The target is the putative HNH nuclease YajD from Bacillota, or possibly one domain of it.

Target sequence: MNLYKTPKWIRKRIVILKRDEYMCRECKRYGKTTAATTVHHVIPVEKDLKLAFVNNNLLSLCASCHDAMHDRITNELTALGSLWVTRLGLSPHLEK

Starting binder: GEEEDEEELTIEDLRREARIAAKSPKAIKEFRKSFKLYPREDVIEVLEEVLAEMKAKGYPEENIALIEAALAEAKQ

Structure prediction before any mutation:
């Protein structure tokens, strides 16, 4: 089932955008006001499904910043994406 | 999270989403996914409002056409 097409996700996305005042949180760190259009999973759904709808794991981003959070070819988190894991106090629990 | 508030979405939420989305064709596509979360009458009202604003402010014709298509579909 494609999580991103479910009504539950579509509602959650709007809730997170509202929480973040429709502003890209990465750009905000640099003093820029950029509209967010995407909600990013800091810990990817593939790595921990239990965090898919956890508000602390969800981050409003503009398209450019979202693209910078993972490698388009490998789909692995970049250094930038991994910093958000640390910043939000998340634990990428993958190999237990 | 999962025990989060079931905060009711309002027509103002839809208006804000529409205003942001109107600025790019890709964002309009995502915006259309949310229509089923709102009463049909609210969707029609917001689409008519944002379309009028886009035309008054001279938004790109492609963006206007996408909103017009969404409005026509919502009225069916």
């Amino acid at each position: 089932m494609n999580l991103y097409k479910t009504p539950k996700w579509i509602r959650k996305r709007i809730v997170i955008l509202k929480r973040d005042e429709y502003m890209c949180r990465e750009c905000k760190r640099y003093g820029k006001t950029t509209a967010a259009t995407t909600v990013h999973h800091v810990i990817p759904v593939e790595k921990d499904l239990k965090l898919a709808f956890v508000n602390n794991n969800l981050l409003s981003l503009c398209a450019s910043c979202h693209d910078a959070m993972h490698d388009r070819i490998t789909n692995e988190l970049t250094a930038l994406g991994s910093l958000w894991v640390t910043r939000l106090g998340l634990s990428p629990h993958l190999e237990k | 999270g999962e025990e989060e508030d079931e905060e009711e979405l309002t027509i103002e939420d839809l208006r804000r989403e529409a205003r942001i989305a109107a600025k790019s064709p890709k964002a309009i596509k995502e915006f259309r996914k949310s229509f089923k979360l709102y009463p049909r009458e609210d969707v029609i009202e917001v689409l008519e409002e944002v379309l009028a604003e886009m035309k008054a402010k001279g938004y790109p014709e492609e963006n206007i056409a996408l909103i017009e298509a969404a409005l026509a579909e919502a009225k069916q």

All structures and binding effects here were computed rather than measured, and they may be mistaken.

## Trial 1: K33E

K33, in the binder's third helix, only grazed target I10. K33E was evaluated for its effect on binding, and the prediction was favorable. The glutamate formed a salt bridge with target K5 and packed on I10. Binder K36 and L37 gained contacts with target I10 and P7, respectively, while binder E2 lost its salt bridge to target K8. An acid probably suited this lysine-rich stretch better than another lysine. The variant became the working design.

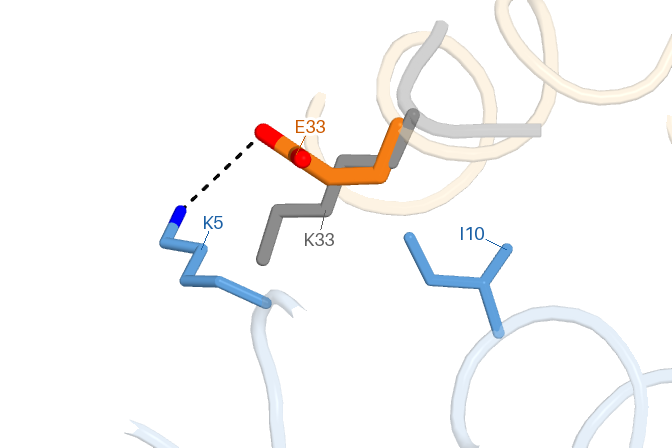
K33E near target K5 and I10, with the old side chain in gray, the new one in orange and target residues in blue. Each close-up shows one of several predicted models, with close polar atoms joined by dashes; some don't hold up in repeat predictions, and the text doesn't count them.

## Trial 2: E2Y, E3A, D5N

In the binder's first helix, E2 brushed target K50 and V54, E3 hydrogen-bonded to target N55, and D5 packed on target R11 and V15. With E2Y, E3A and D5N, predicted affinity fell sharply. No reliable binding pose emerged. Removing so much negative charge beside a basic surface may have hurt, and the substitutions were discarded.

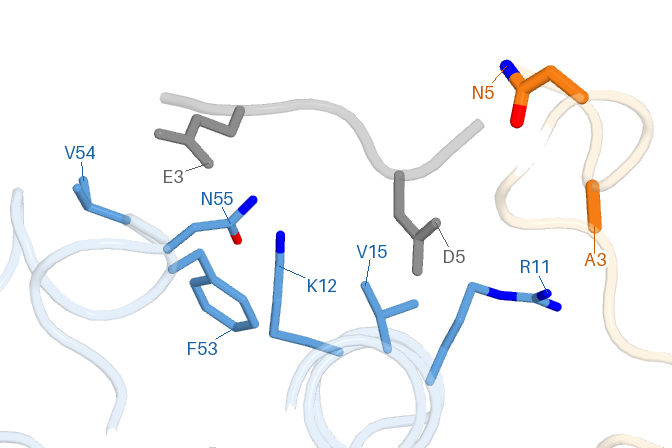
D5N and E3A laid onto the earlier pose, near target R11, V15 and N55.

## Trial 3: D13W, E30Y

Binder D13, in the second helix, made a salt bridge with target K18, and E30, in the third, made one with target R13. What D13W and E30Y did to modelled binding was reduce it greatly. The variant had no convincing pose and was dropped, plausibly because bulky aromatics could not replace those charge pairs.

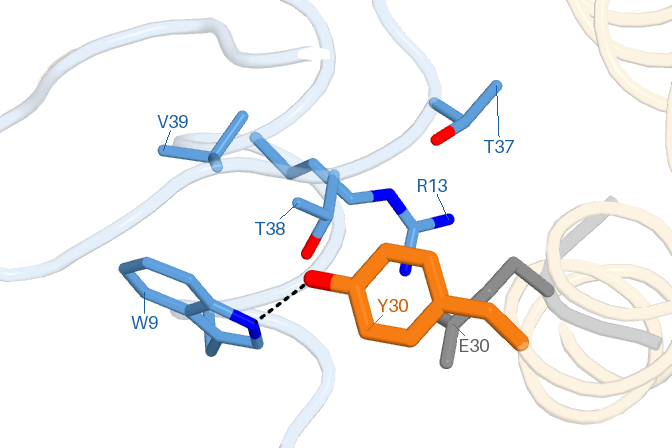
E30Y with target W9, R13 and T37.

## Trial 4: D5N, E17Q, A21Y

Binder D5 lay against target R11 and V15. In the second helix, E17 formed a salt bridge with target R13, while A21 had no steady contact. The computed verdict on D5N, E17Q and A21Y was favorable.

The pose shifted. Y21 packed on target A35, A36 and T37 and hydrogen-bonded to the A36 backbone, Q17 settled on target Y22, and N5 had no steady partner. Binder I20 gained target M23 and binder L37 gained target I14, while binder E30 traded its R13 salt bridge for packing on T37. The tyrosine's reach to a new patch was a likely contributor, though this trial could not separate the substitutions. All three were kept.

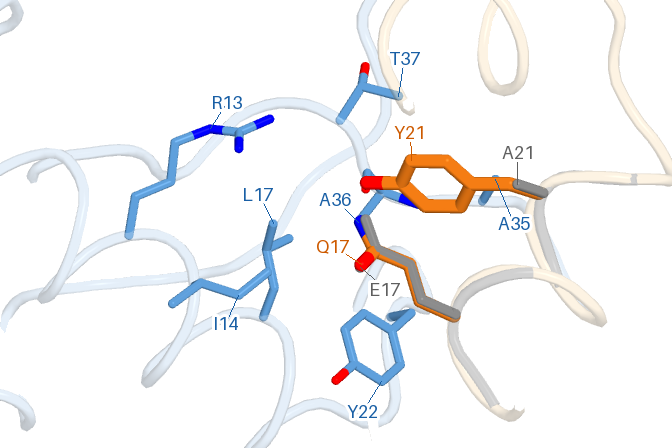
A21Y and E17Q, with the old binder laid onto the new pose, near target R13, Y22 and A35 to T37.

## Trial 5: E4D, E7V

Binder E4, in the first helix, had no steady contact. E7, in the following loop, made a backbone hydrogen bond to target R11 and a salt bridge with target K18. With E4D and E7V, predicted affinity rose.

D4 made its own backbone hydrogen bond to R11, packed on target K12 and V15, and formed a salt bridge with K12. V7 retained the backbone bond and packed on V15 and K18. Shorter side chains may have let this segment nestle against the target helix. Both joined the working design.

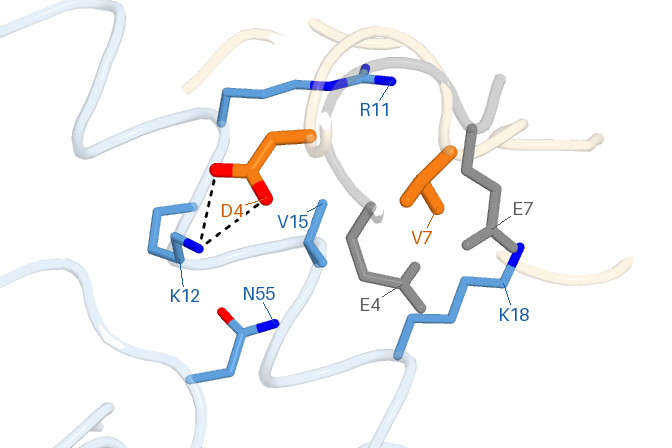
E7V and E4D with target R11, K12, V15 and K18.

## Trial 6: R16L, L37F

Binder R16, in the second helix, packed on target Y22, and L37, in the third, on target I10 and I14. What R16L and L37F did to predicted binding was reduce it. L16 touched target E21 and Y22, but F37 reached only I10, and binder Y21 lost target A36 and T37. A poorer fit at either position may have tilted the binder. Neither was kept.

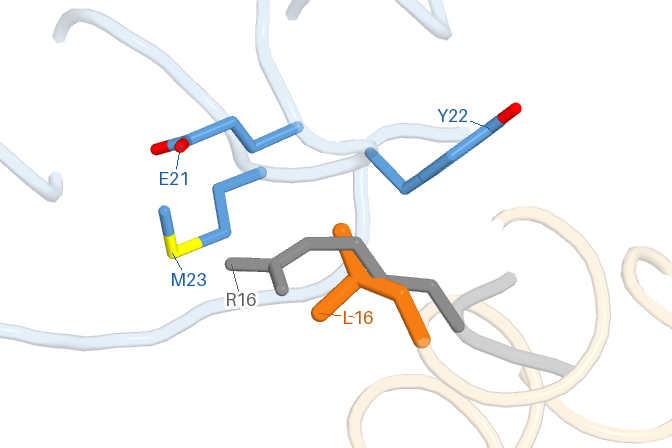
R16L with target E21, Y22 and M23.

## Trial 7: L9Q, R16Y, L37R

Binder L9, in the loop, packed on target R11 and I14, while R16 rested on target Y22 and L37 on target I10 and I14. L9Q, R16Y and L37R were evaluated together, and the prediction was strongly unfavorable. No dependable pose was found. Replacing both leucines with polar residues probably spoiled the hydrophobic cover over I14, and the set was discarded.

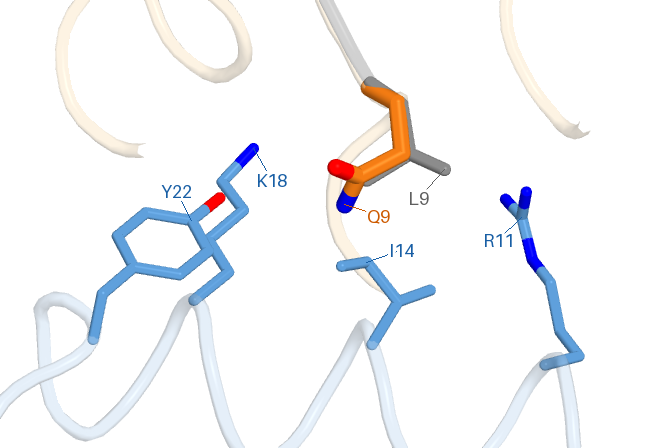
L9Q laid onto the earlier pose, near target R11 and I14.

## Trial 8: E30A, K36M

In the binder's third helix, E30 packed on target T37 and K36 on target I10. With E30A and K36M, predicted affinity stayed about where it was. Both replacements held the same partners, suggesting that these contacts needed little from the charges. Binder E33 gained a salt bridge with target R13, while binder V7 lost target K18. The working design was unchanged.

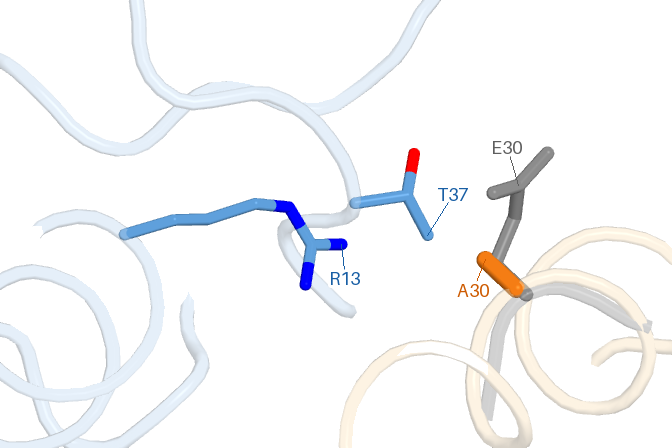
E30A with target R13 and T37.

## Trial 9: I20L

I20, in the binder's second helix, sat against target Y22, M23 and A35. The effect of I20L on modelled binding was to weaken it. Leucine touched the same residues, but neighboring binder Y21 lost target A36 and T37, and a regained salt bridge from binder E30 to target R13 did not compensate. Isoleucine's branching close to the backbone may have helped seat the helix, so I20 stayed.

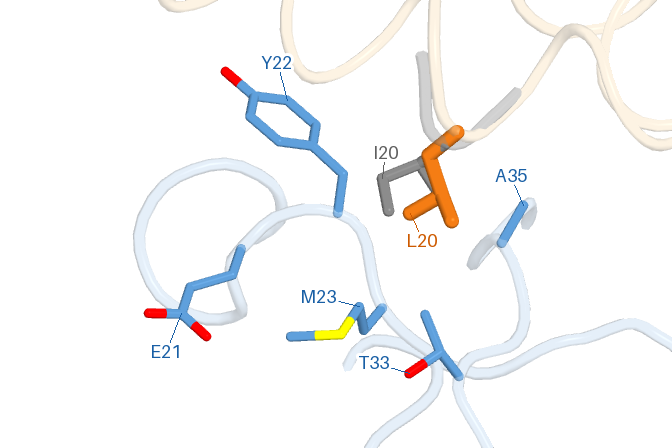
I20L with target Y22, M23 and A35.

## Trial 10: I20L, F35L

Binder I20 again started against target Y22, M23 and A35, while F35, in the third helix, had no steady target contact. The computed call on I20L with F35L was strongly unfavorable. L20 held its partners and L35 gained none, but binder Y21 lost target T37 and binder K36 lost target I10. The drop exceeded that of I20L alone, hinting that F35 supported the binder's own fold. The pair was dropped.

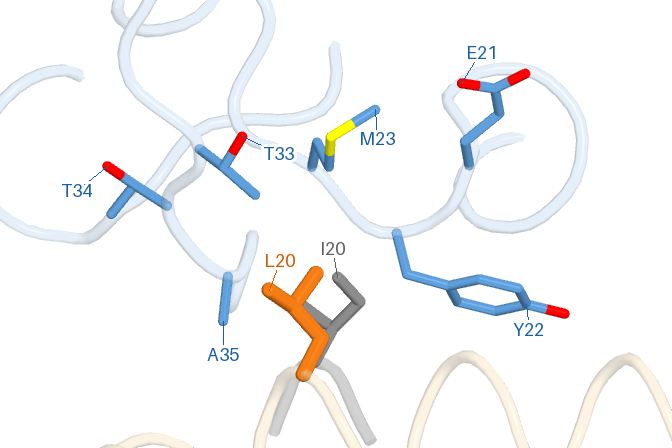
I20L, from the variant also carrying F35L, with target Y22, M23 and A35.

## Trial 11: D4E, E33D

Binder D4 engaged target R11, K12 and V15, whereas E33 now only skimmed target R13. With D4E and E33D, predicted affinity fell steeply. E4 merely brushed target K12 and N55, and D33 had no steady contact. Both substitutions preserved charge, so side-chain length probably mattered, consistent with glutamate's earlier lack of steady contact at position 4. Neither was retained.

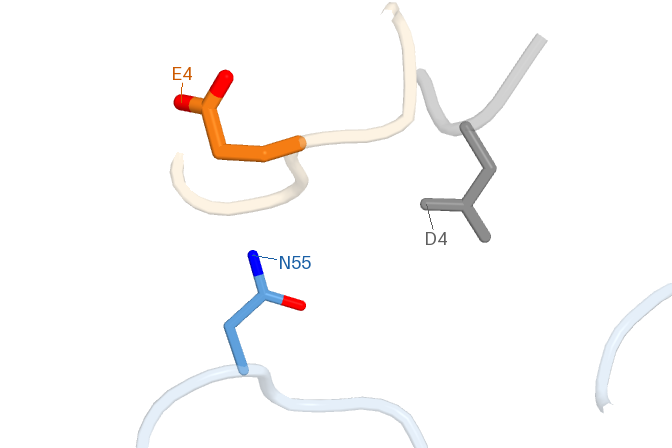
D4E near target N55, with the old binder laid onto the new pose.

## Trial 12: Y21K

Binder Y21 covered target A35, A36 and T37 and hydrogen-bonded to the A36 backbone. What Y21K did to predicted binding was reduce it drastically. This substitution alone left the binder without a credible pose. A flexible, charged lysine presumably could not reproduce the ring's broad packing and precisely placed hydroxyl. Y21 stayed.

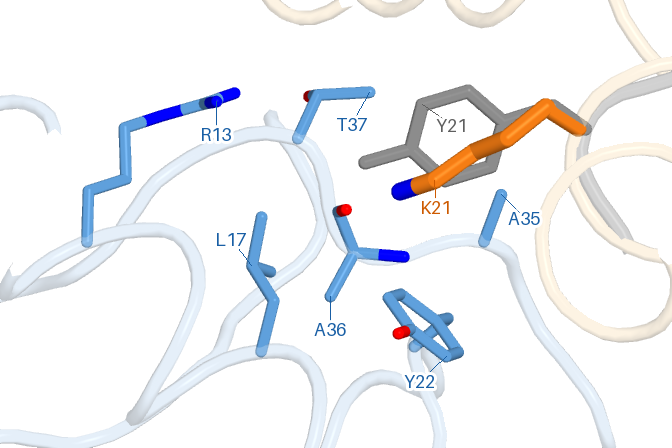
Y21K laid onto the earlier pose, near target A35, A36 and T37.

## Trial 13: E8R, L9W, E30I

In the binder's loop, E8 made a backbone hydrogen bond to target K18 and L9 packed on target R11 and I14. Binder E30 touched target T37. E8R, L9W and E30I drew a strongly unfavorable prediction.

R8 barely reached K18, W9 added target V15 to the leucine's contacts, and I30 stayed on T37. Binder V7 lost its backbone bond to R11, and binder D4 its packing on target K12. The large tryptophan may have displaced the loop, or the arginine may have been repelled by K18. The set was discarded.

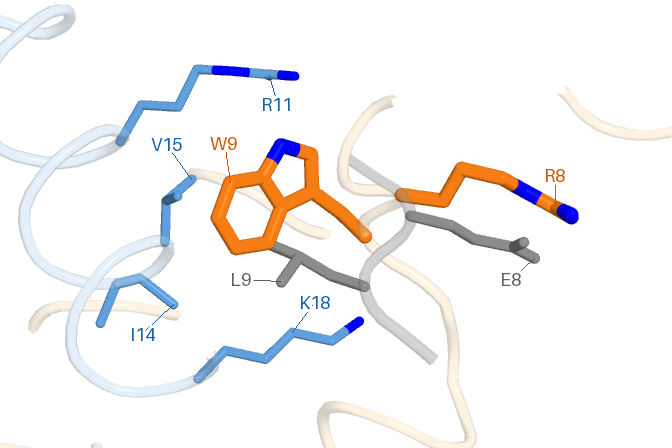
L9W and E8R with target R11, I14, V15 and K18.

## Trial 14: R16E, Q17L, K26L

Binder R16 and Q17 both packed on target Y22, and K26, in the third helix, on target A63. With R16E, Q17L and K26L, computed affinity fell substantially.

The pose moved. E16 and L17 still met Y22, and L17 added target I14, but L26 had no steady contact. Binder I20 lost target M23, and binder Y21 lost target A35 and its hydrogen bond to A36. Those losses probably outweighed the added packing, and nothing was carried forward.

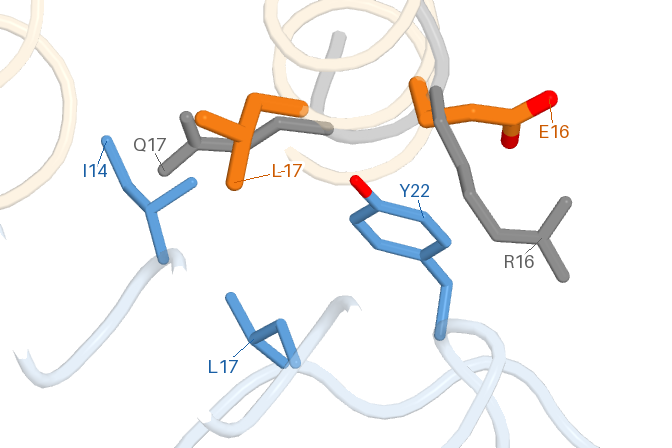
Q17L and R16E near target I14, L17 and Y22, with the old binder laid onto the new pose.

## Trial 15: D4P, L9Y

Binder D4 held target R11, K12 and V15, and L9 lay on target R11 and I14. What D4P and L9Y did to modelled binding was weaken it severely. No trustworthy pose remained. Proline has neither a charge nor a backbone NH, and tyrosine may have been too large for the leucine's place. Both were dropped.

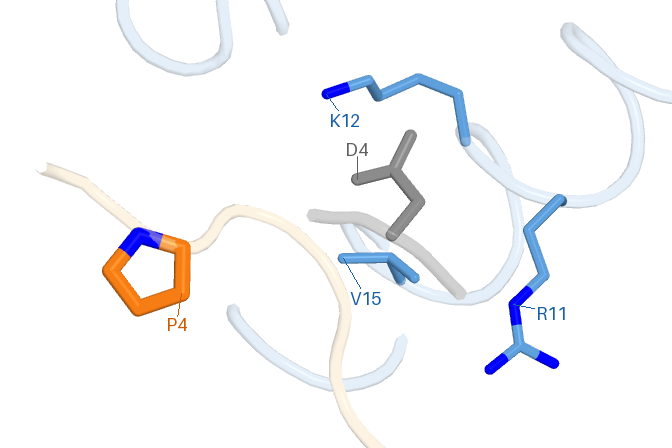
D4P laid onto the earlier pose, near target R11, K12 and V15.

## Trial 16: N5E, V7Q, Y21F

Binder N5 grazed target R11, V7 engaged target R11, V15 and K18, and Y21 spanned target A35 to T37. N5E, V7Q and Y21F were evaluated together, and the predicted effect was strongly unfavorable.

E5 had no steady contact, Q7 only skimmed the valine's partners, and binder D4 lost its packing and backbone bond. F21, lacking the hydroxyl, packed on target Y22 instead. Both regions appeared to loosen, so no single substitution could be blamed. None was kept.

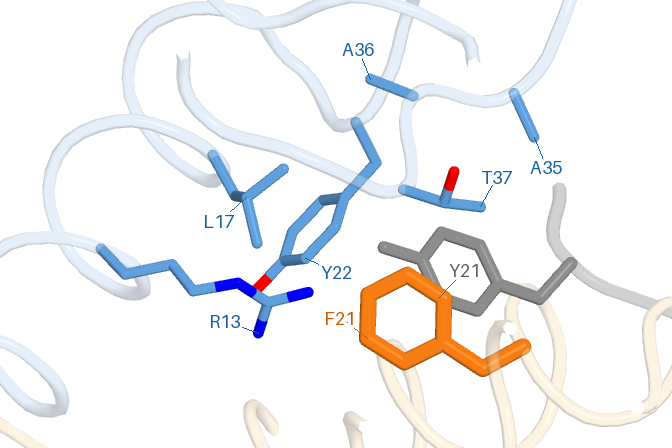
Y21F with target Y22, A35, A36 and T37.

## Trial 17: V7I, R16K, Q17Y

Binder V7 packed on target V15 and K18, while R16 and Q17 lay on target Y22. With V7I, R16K and Q17Y, predicted affinity fell sharply.

I7 retained the backbone bond to target R11 but lost K18, and K16 stayed on Y22. Y17 packed on target I14, L17 and Y22 and hydrogen-bonded to the I14 backbone. However, binder I20 lost target M23, and binder Y21 lost target A35 and A36. The new ring may have levered its neighbors away, and the variant was set aside.

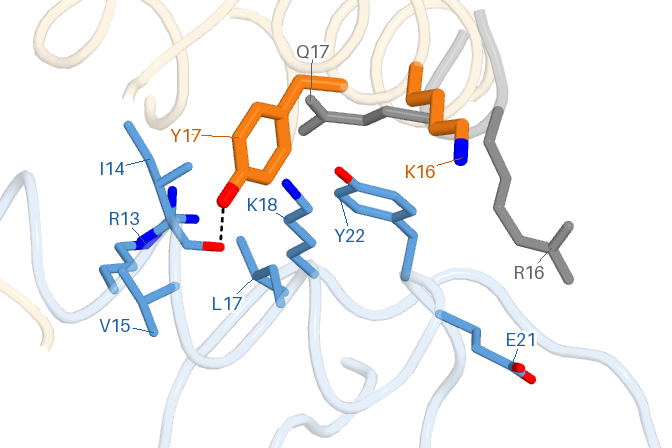
Q17Y and R16K with target I14, L17 and Y22.

## What the target wants

The best design came from trial 5 and carried E4D, D5N, E7V, E17Q, A21Y and K33E. It was predicted to bind far better than the starting binder, with a confidently modelled interface.

Final binder: GEEDNEVELTIEDLRRQARIYAKSPKAIKEFRESFKLYPREDVIEVLEEVLAEMKAKGYPEENIALIEAALAEAKQ

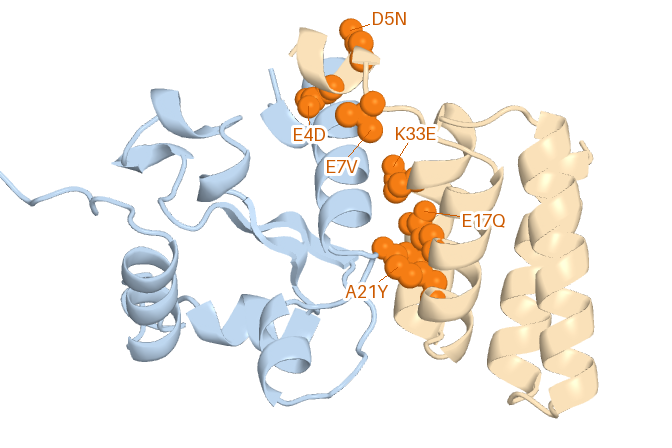
The final complex, with the target in pale blue, the binder in pale orange and side chains that differ from the start as orange spheres.

Along the target helix spanning I10 to K18, the predictions favored acids paired with lysines and compact hydrophobic side chains on the nonpolar surface. Binder D4 and D13 paired with target K12 and K18. Binder V7 covered target V15, L9 and L37 shared target I14, and the binder's backbone at positions 4, 7 and 8 hydrogen-bonded to target R11 or K18. Glutamate was preferred to lysine at binder position 33.

At the target's loops, the predictions favored binder I20 against target Y22, M23 and A35, and above all binder Y21, with its ring on target A35 to T37 and its hydrogen bond to the A36 backbone. Binder R16 and Q17 lined target Y22. Positions 30 and 36 tolerated uncharged replacements, while F35 seemed to matter from outside the interface.

The predictions argued against lysine at binder position 21 and leucine at 20. Less conclusively, because these came in combinations, they disfavored longer side chains at 4 and 7, bulky or polar replacements at 9 and 37, and large hydrophobic residues at 17. Extra contacts did not pay when they came at the expense of those made by D4, I20 or Y21.